# Side-chain requirements for an antibody against a bacterial cold shock protein

The site on this bacterial cold shock protein, a member of the CspA family, poses a mixed chemical problem. Its β-strands expose aromatic rings, while the surrounding loops carry lysines, whose long hydrocarbon stems end in positive charges. An antibody Fv must cover the nonpolar surface while leaving those charges solvated or paired.

Target sequence: MQTGVVKFFNESKGYGFIVEDDSNRDIFVHITGLNGATIREKDRVQFEVVEGKKGLNAVKVKKLDADY

Starting Fv: VH: EVQLVESGGGLVQPGGSLRLSCAASGFTFSDFDMNWVRQAPGKGLEWVGEIQSKYLGSTTHYAESVKGRFTISRDDSKNSLYLQMNSLKTEDTAVYYCARLYVPQYPNLDDEELAAPWGQGTTVTVSS VL: DIVMTQTPLSLSVTPGQPASISCKSSQSLDDKYLGAYLNWVLQKPGQSPQRLIYEASNRDSGVPDRFSGSGSGTDFTLKISRVEAEDVGVYYCMQDKDLYTFGQGTKLEIK

Computed backbone of the complex, before any changes:
Amino acid sequence: MQTGVVKFFNESKGYGFIVEDDSNRDIFVHITGLNGATIREKDRVQFEVVEGKKGLNAVKVKKLDADY
Amino acid sequence: EVQLVESGGGLVQPGGSLRLSCAASGFTFSDFDMNWVRQAPGKGLEWVGEIQSKYLGSTTHYAESVKGRFTISRDDSKNSLYLQMNSLKTEDTAVYYCARLYVPQYPNLDDEELAAPWGQGTTVTVSS
Amino acid sequence: DIVMTQTPLSLSVTPGQPASISCKSSQSLDDKYLGAYLNWVLQKPGQSPQRLIYEASNRDSGVPDRFSGSGSGTDFTLKISRVEAEDVGVYYCMQDKDLYTFGQGTKLEIK
């Protein structure tokens, strides 16, 4: 279980990137990994990282409450 | 194996209507945006419209030349894409393809899911 | 609307010689994080279209390495290092940044 900040999410194309806390690496996220959540730039999220065929992918993304 | 098979083409008079179908197999149809592209005789490819995946709300967009006359729909339970064409004009005469044009770079996709398949096409002739 | 302009519209090439097709867009096709929103599609005689290149430079599976795509911004190029008889057909560039637009097509013939 990792946490991070949404770098961006392109709603018309259904993908984005999350900056993972601690590592500062960019983790790809597809809309299917949002589990119906809506995310946008600067949202804090928790997520799991899975190994995909072309790299790491964020799944089970949950939006954390703003401004904690 | 990924396949797209169009059907429903034929001869129709100007002002008439026709419904095209596209049967999809070999991939998770509901995950993908789907498109109609046409090619008039001796001409190039012209995008007709899209319907986005269920995860993007199945939103439709159309080329200006067909807006208001054509309607795209999908039935994810039947892996089927549809094009309802109304108020047909002679300039709508073309081979109509269904296609997956945009495939986002999902880390989980296999080569067949990454592909951009096109069907064989179905011919629509609008003539008096 | 993003307009796609191809040059030349027709090519006649001796087998074994290189070929180059230019595609220009009316707006930048760059993505901040991914490859550019530019695709190359081939339609061989009597066949359905097939994608060759996505994101400007990535070959689809099964596409021979004599095909290469390059470019960014508004200027893109498809190169065939050595044309073979099986390469005949019409080549289209297509943008997928804002809906979809095809270029006019470039017909490649063997002379």

No laboratory measurement is involved, and every structure and effect is a computed prediction. HC and LC mark the antibody's heavy and light chains, each numbered sequentially, and residues without a chain label belong to the target. Each round modifies the template, the best design so far.

Initially, HC Tyr106 and HC Pro107 in CDR-H3 cover target Phe28, CDR-H2 reaches Ser12, Ile31 and Thr32, and CDR-L1 lies against Lys7, Phe8 and Tyr15.

## 1. HC position 102

HC Tyr102Trp leaves predicted stability essentially unchanged and is not kept. Either ring at this CDR-H3 position rests on Lys13, and the larger indole finds no additional steady partner here.

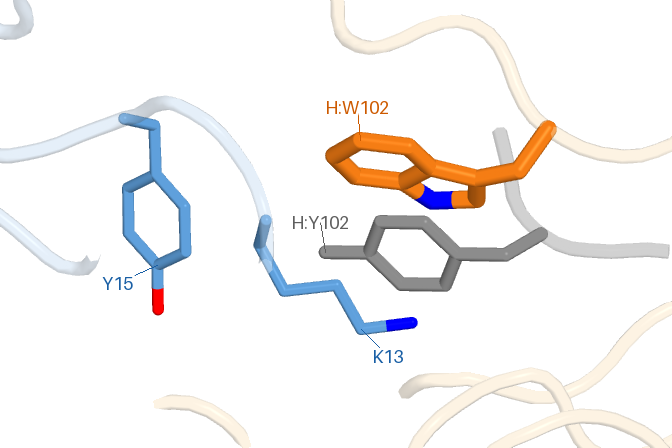
HC Tyr102Trp beside Lys13 and Tyr15, with the old side chain gray, the new one orange and target residues blue. In every panel, a dashed line is a polar contact in that particular model; only those that persist from model to model count as bonds in the text.

## 2. HC positions 55, 102 and 106

Together, HC Tyr55His, HC Tyr102Trp and HC Tyr106Trp give a predicted gain, and all three enter the template. In CDR-H2, HC His55 reaches Ile31 as well as Thr32, while HC Trp102 now spans Lys13 and Tyr15. HC Trp106 still covers Phe28 and His30 but lacks the tyrosine's hydrogen bond to His30. Nearby, HC Pro104 settles against Tyr15 and Phe28, and HC Asn108 gains a hydrogen bond to Asn57. Broader coverage of the aromatic face plausibly helps, although this round isolates no single edit.

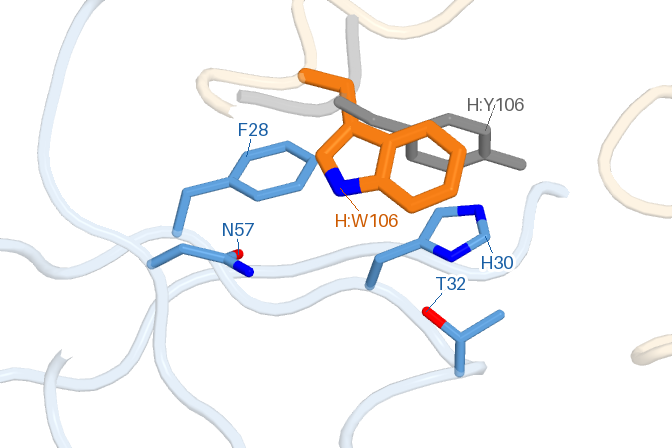
HC Tyr106Trp among Phe28, His30, Thr32 and Asn57.

## 3. HC positions 31 and 113, LC position 96

The combination of HC Asp31Ser, HC Glu113Asp and LC Asp96Glu is predicted to destabilize the complex and is dropped. In the template, HC Asp31 grazes His30 and Thr32, HC Glu113 forms a salt bridge with Lys53, and LC Asp96 makes a backbone hydrogen bond to Lys13. A shorter acid might fail to reach Lys53, but the variant cannot be placed reliably enough to tell.

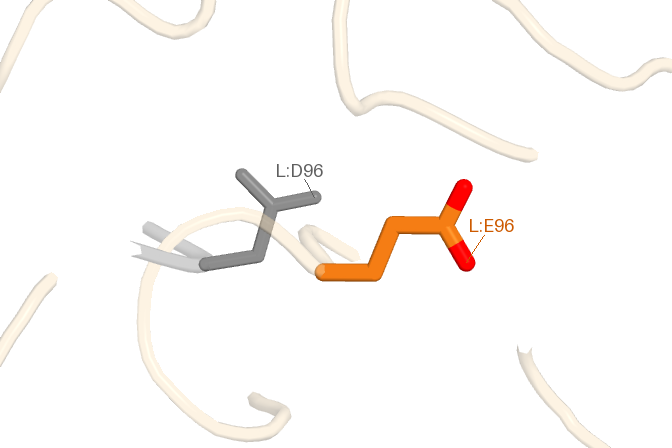
LC Asp96Glu, with no target residue near enough to draw.

## 4. HC positions 102 and 104, LC position 34

HC Trp102Asp, HC Pro104Phe and LC Leu34Val produce a predicted loss, so the template stands. All three original side chains touch Tyr15, with HC Trp102 also meeting Lys13 and HC Pro104 meeting Phe28. The new binding geometry is uncertain, but changing charge, bulk and reach together probably spoils the fit around Tyr15.

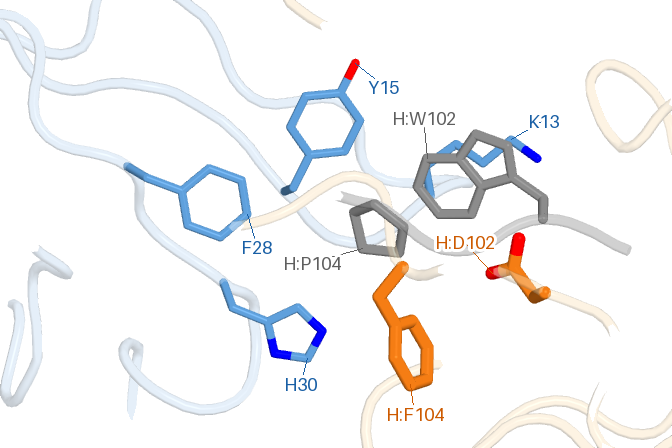
HC Pro104Phe and HC Trp102Asp with Lys13, Tyr15, Phe28 and His30.

## 5. HC position 31

HC Asp31Ile is predicted to be about neutral and is not retained. Both side chains at this CDR-H1 position only brush His30 and Thr32, which suggests that their chemistry matters little here. Elsewhere, a hydrogen bond to Asn57 passes from HC Asn108 to HC Trp106.

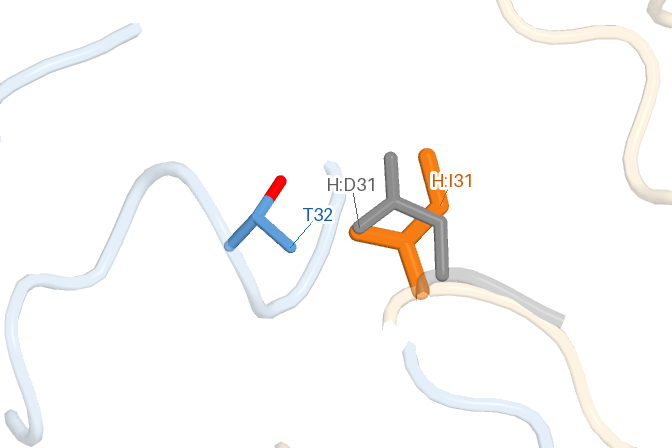
HC Asp31Ile near Thr32.

## 6. HC position 102

With HC Trp102Gln comes a predicted loss, and tryptophan stays. Glutamine holds no persistent contact where the indole lay against Lys13 and Tyr15. HC Pro104 also leaves Tyr15 and Phe28, although HC Gln105 picks up Tyr15. A flexible amide apparently cannot replace a broad ring as a surface for the lysine stem and its aromatic neighbor.

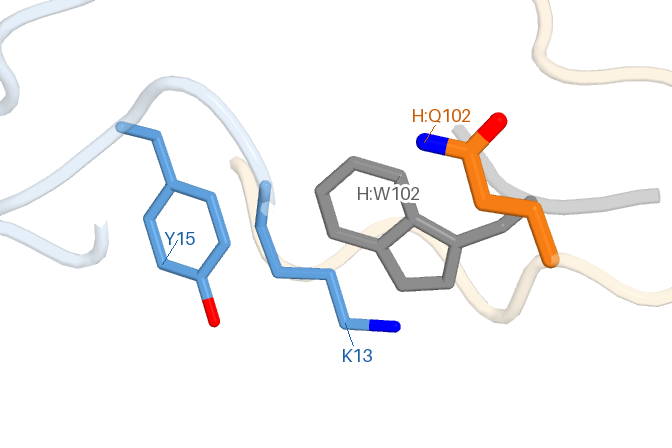
HC Trp102Gln beside Lys13 and Tyr15.

## 7. HC positions 55, 106 and 113

HC His55Asp, HC Trp106Ile and HC Glu113Trp are predicted to destabilize the complex severely, and none is kept. The replaced residues supply, respectively, packing against Ile31 and Thr32, cover for Phe28 and His30, and the salt bridge to Lys53. Three parts of the interface change at once, and without a dependable structure their contributions cannot be separated.

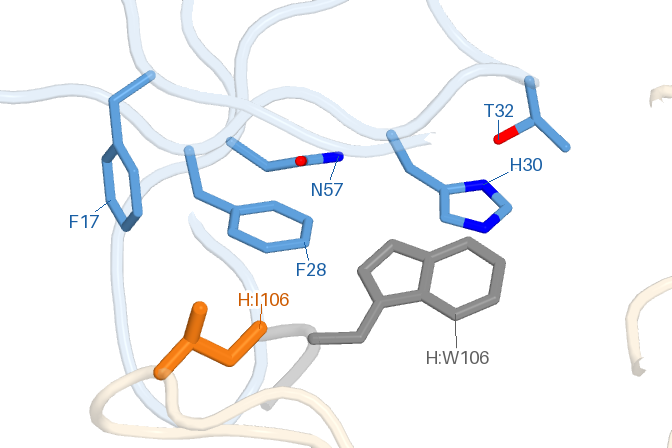
HC Trp106Ile, superimposed on the template's pose, with Phe17, Phe28, His30, Thr32 and Asn57.

## 8. HC position 56

HC Leu56Thr alone causes a large predicted loss and is discarded. This CDR-H2 leucine lies against Lys13 in the template, whereas the variant has no well-defined placement. Threonine is shorter, β-branched and more polar, so the position probably needs leucine's nonpolar reach.

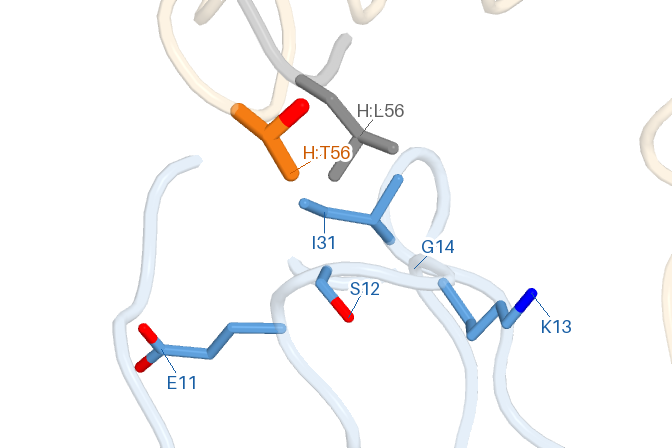
HC Leu56Thr near Glu11, Ser12, Lys13, Gly14 and Ile31.

## 9. LC position 34

LC Leu34Ile is predicted to stabilize the complex and joins the template. Both isomers contact Tyr15 from CDR-L1, so the contacts do not explain the gain. Moving the branch closer to the backbone may subtly improve the fit against the ring.

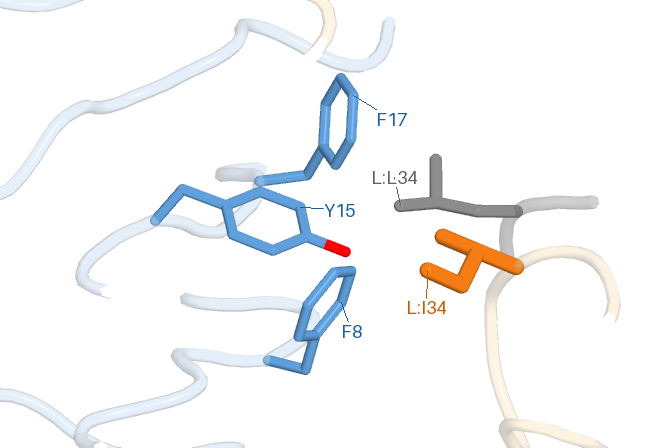
LC Leu34Ile with Phe8, Tyr15 and Phe17.

## 10. HC positions 107 and 111, LC position 37

HC Pro107Ser, HC Asp111Phe and LC Tyr37Arg bring a large predicted loss and are set aside. The proline contacts Phe28, Gly55, Leu56 and Asn57, and its backbone hydrogen-bonds to those of Lys53 and Lys54. Serine only skims the target in a shifted pose. The salt bridge from HC Asp111 to Lys54 disappears, as do the hydrogen bond from LC Tyr37 to Asn10 and its packing against Lys13. Neither replacement finds a steady partner, so several uncompensated losses may add up.

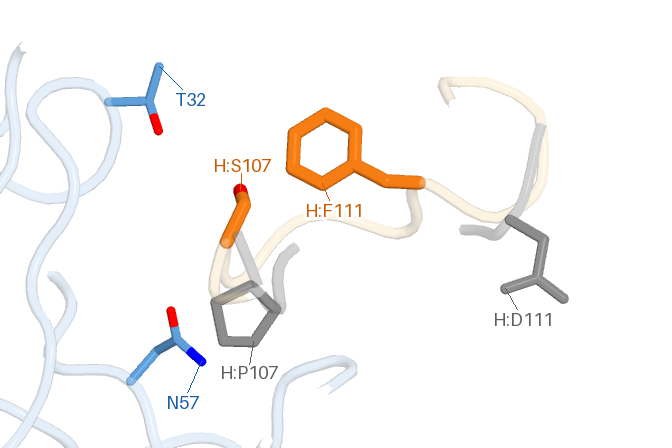
HC Pro107Ser and HC Asp111Phe with Thr32 and Asn57, the template overlaid on the variant's pose.

## 11. HC positions 106, 107 and 111

Combining HC Trp106Leu, HC Pro107Lys and HC Asp111Glu is predicted to destabilize the complex strongly, leaving the template unchanged. Leucine still meets Phe28 and His30, and glutamate pairs with Lys53 in place of Lys54. The new lysine, however, trades the proline's close fit for glancing contacts with Gly52, Lys53 and Asn57. A positive charge beside this lysine-rich loop is a plausible liability, though it is not tested alone.

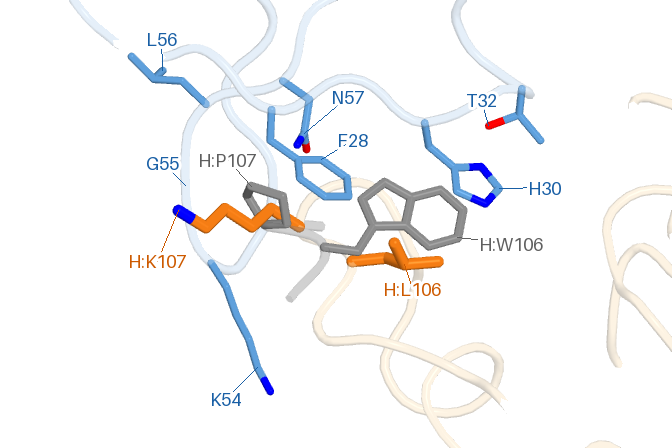
HC Pro107Lys and HC Trp106Leu with Phe28, His30, Thr32 and the stretch from Lys54 to Asn57.

## 12. HC position 106

For HC Trp106Gly the predicted loss is large, and tryptophan is retained. The indole covers Phe28 and His30, whereas glycine scarcely reaches Phe28 and Asn57. The antibody shifts, and HC Pro104 moves from Tyr15 and Phe28 to His30. This single edit suggests that a bulky side chain here anchors CDR-H3 on the aromatic face.

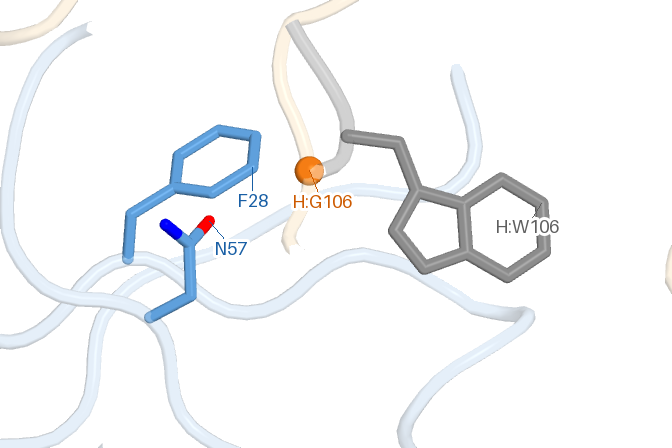
HC Trp106Gly with Phe28 and Asn57, the template overlaid on the variant's pose.

## 13. HC position 109

HC Leu109Gly yields a predicted loss and is not carried forward. Leucine has only marginal contact with Lys53 and Lys54, and glycine has none that persists, so direct contacts explain little. Because HC Pro104 again leaves Tyr15 and Phe28, the leucine may help shape CDR-H3.

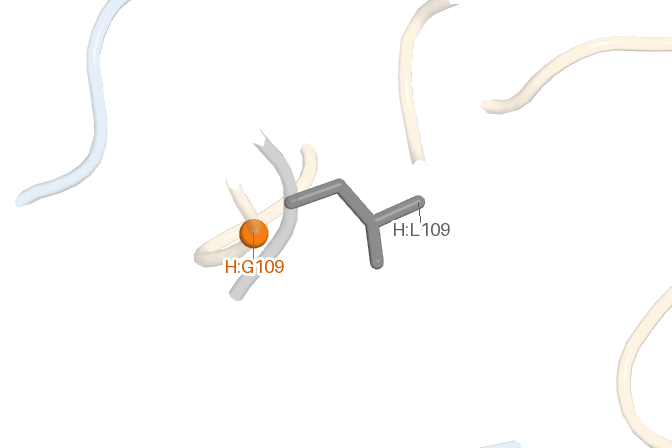
HC Leu109Gly, the template overlaid on the variant's pose, with no target residue close enough to show.

## 14. HC position 109

HC Leu109Gln is predicted to destabilize the complex greatly, and leucine remains. Glutamine merely grazes Lys53, and HC Pro104 moves as it does with glycine. Restoring side-chain length therefore offers no rescue, which suggests that the loop depends on hydrophobic character here. The contacts do not show why glutamine fares worse than glycine.

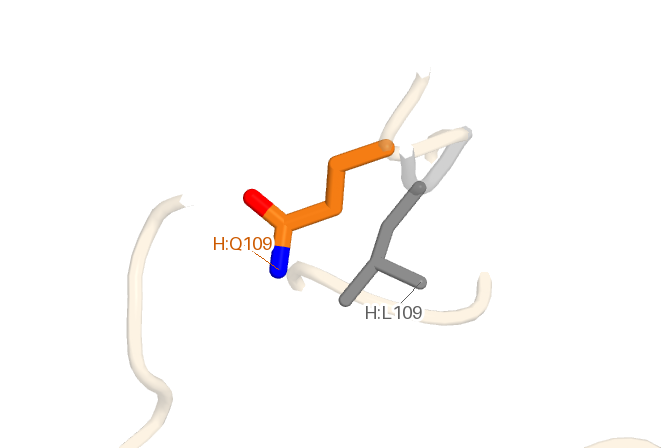
HC Leu109Gln, the template overlaid on the variant's pose, with no target residue in drawing range.

## 15. HC position 102

The reversion HC Trp102Tyr results in a predicted loss and is rejected. Tyrosine keeps Lys13 but gives up Tyr15, while HC Pro104 loses Phe28. The indole, neutral in round 1, is thus favored in this template, perhaps because the other edits position it to span both partners.

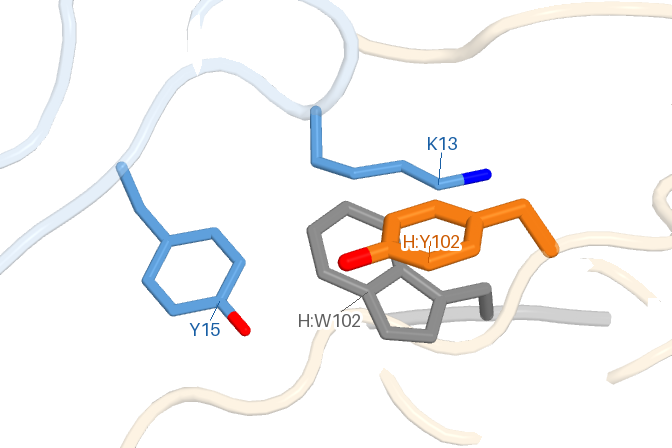
HC Trp102Tyr beside Lys13 and Tyr15.

## 16. HC position 107

HC Pro107Trp gives a large predicted gain and is adopted. The tryptophan keeps Phe28 and adds His30 and Thr32, giving up the proline's packing and backbone hydrogen bonds along Lys53 to Asn57. As the antibody repositions, HC Trp106 leaves His30 and HC Asp31 closes onto Thr32. A second indole on the aromatic face appears to outweigh the lost contacts.

HC Leu56 also moves from Lys13 to Gly14 and Ile31, and HC Pro104 leaves Tyr15. The same movements accompany the losses in rounds 10 and 12, so they alone do not indicate an outcome.

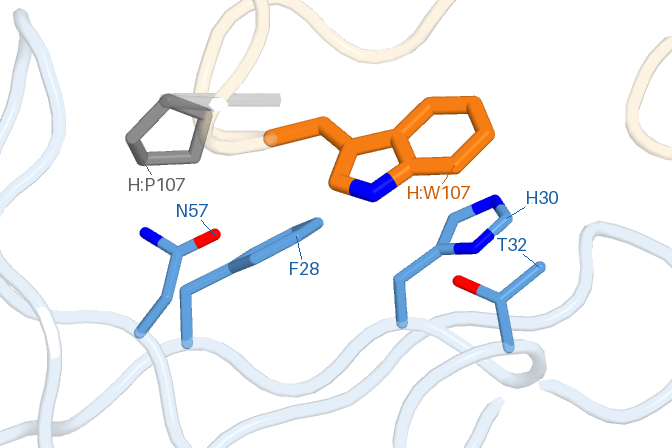
HC Pro107Trp with Phe28, His30, Thr32 and Asn57, the previous template overlaid on the variant's pose.

## The resulting design and what the site favors

The best design carries HC Tyr55His, HC Tyr102Trp, HC Tyr106Trp, HC Pro107Trp and LC Leu34Ile. It shows a large predicted gain over the start, and its interface is modelled with confidence.

Final Fv: VH: EVQLVESGGGLVQPGGSLRLSCAASGFTFSDFDMNWVRQAPGKGLEWVGEIQSKHLGSTTHYAESVKGRFTISRDDSKNSLYLQMNSLKTEDTAVYYCARLWVPQWWNLDDEELAAPWGQGTTVTVSS VL: DIVMTQTPLSLSVTPGQPASISCKSSQSLDDKYIGAYLNWVLQKPGQSPQRLIYEASNRDSGVPDRFSGSGSGTDFTLKISRVEAEDVGVYYCMQDKDLYTFGQGTKLEIK

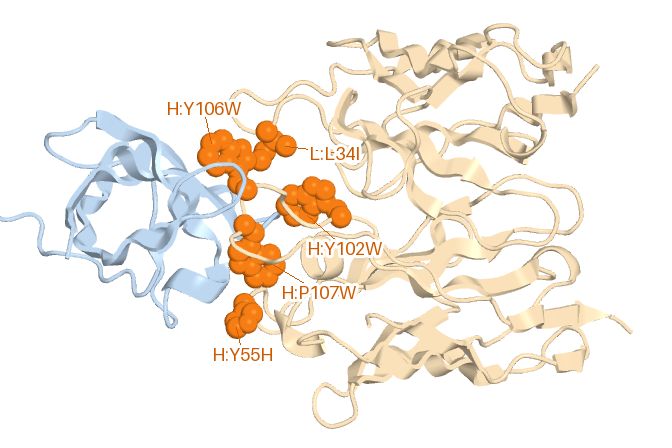
The whole final complex, with the target pale blue, the antibody pale orange and side chains that differ from the start as orange spheres.

The predictions chiefly favor broad aromatic side chains in CDR-H3. HC Trp102 spans Lys13 and Tyr15, HC Trp106 covers Phe17, Phe28, Lys54 and Gly55, and HC Trp107 lies over Phe28, His30 and Thr32. Around them, aliphatic residues are preferred: HC Leu56 against Gly14 and Ile31, LC Ile34 against Tyr15, and HC Leu109 as a likely support for the loop.

At the rim, HC Asp111 pairs with Lys53 and LC Glu55 with Lys54, LC Tyr33 covers Lys7, Phe8 and Phe17, and HC His55 meets Ile31 and Thr32, although none of these is tested alone. HC position 31 accepts either aspartate or isoleucine in the template where they are compared.

The predictions disfavor replacing the central rings or supporting leucines with small or polar residues and, less certainly, disturbing the acids or adding positive charge near the target's lysines. They favor a binder that lays large rings across the exposed aromatic face and supports them with well-fitted hydrophobic neighbors.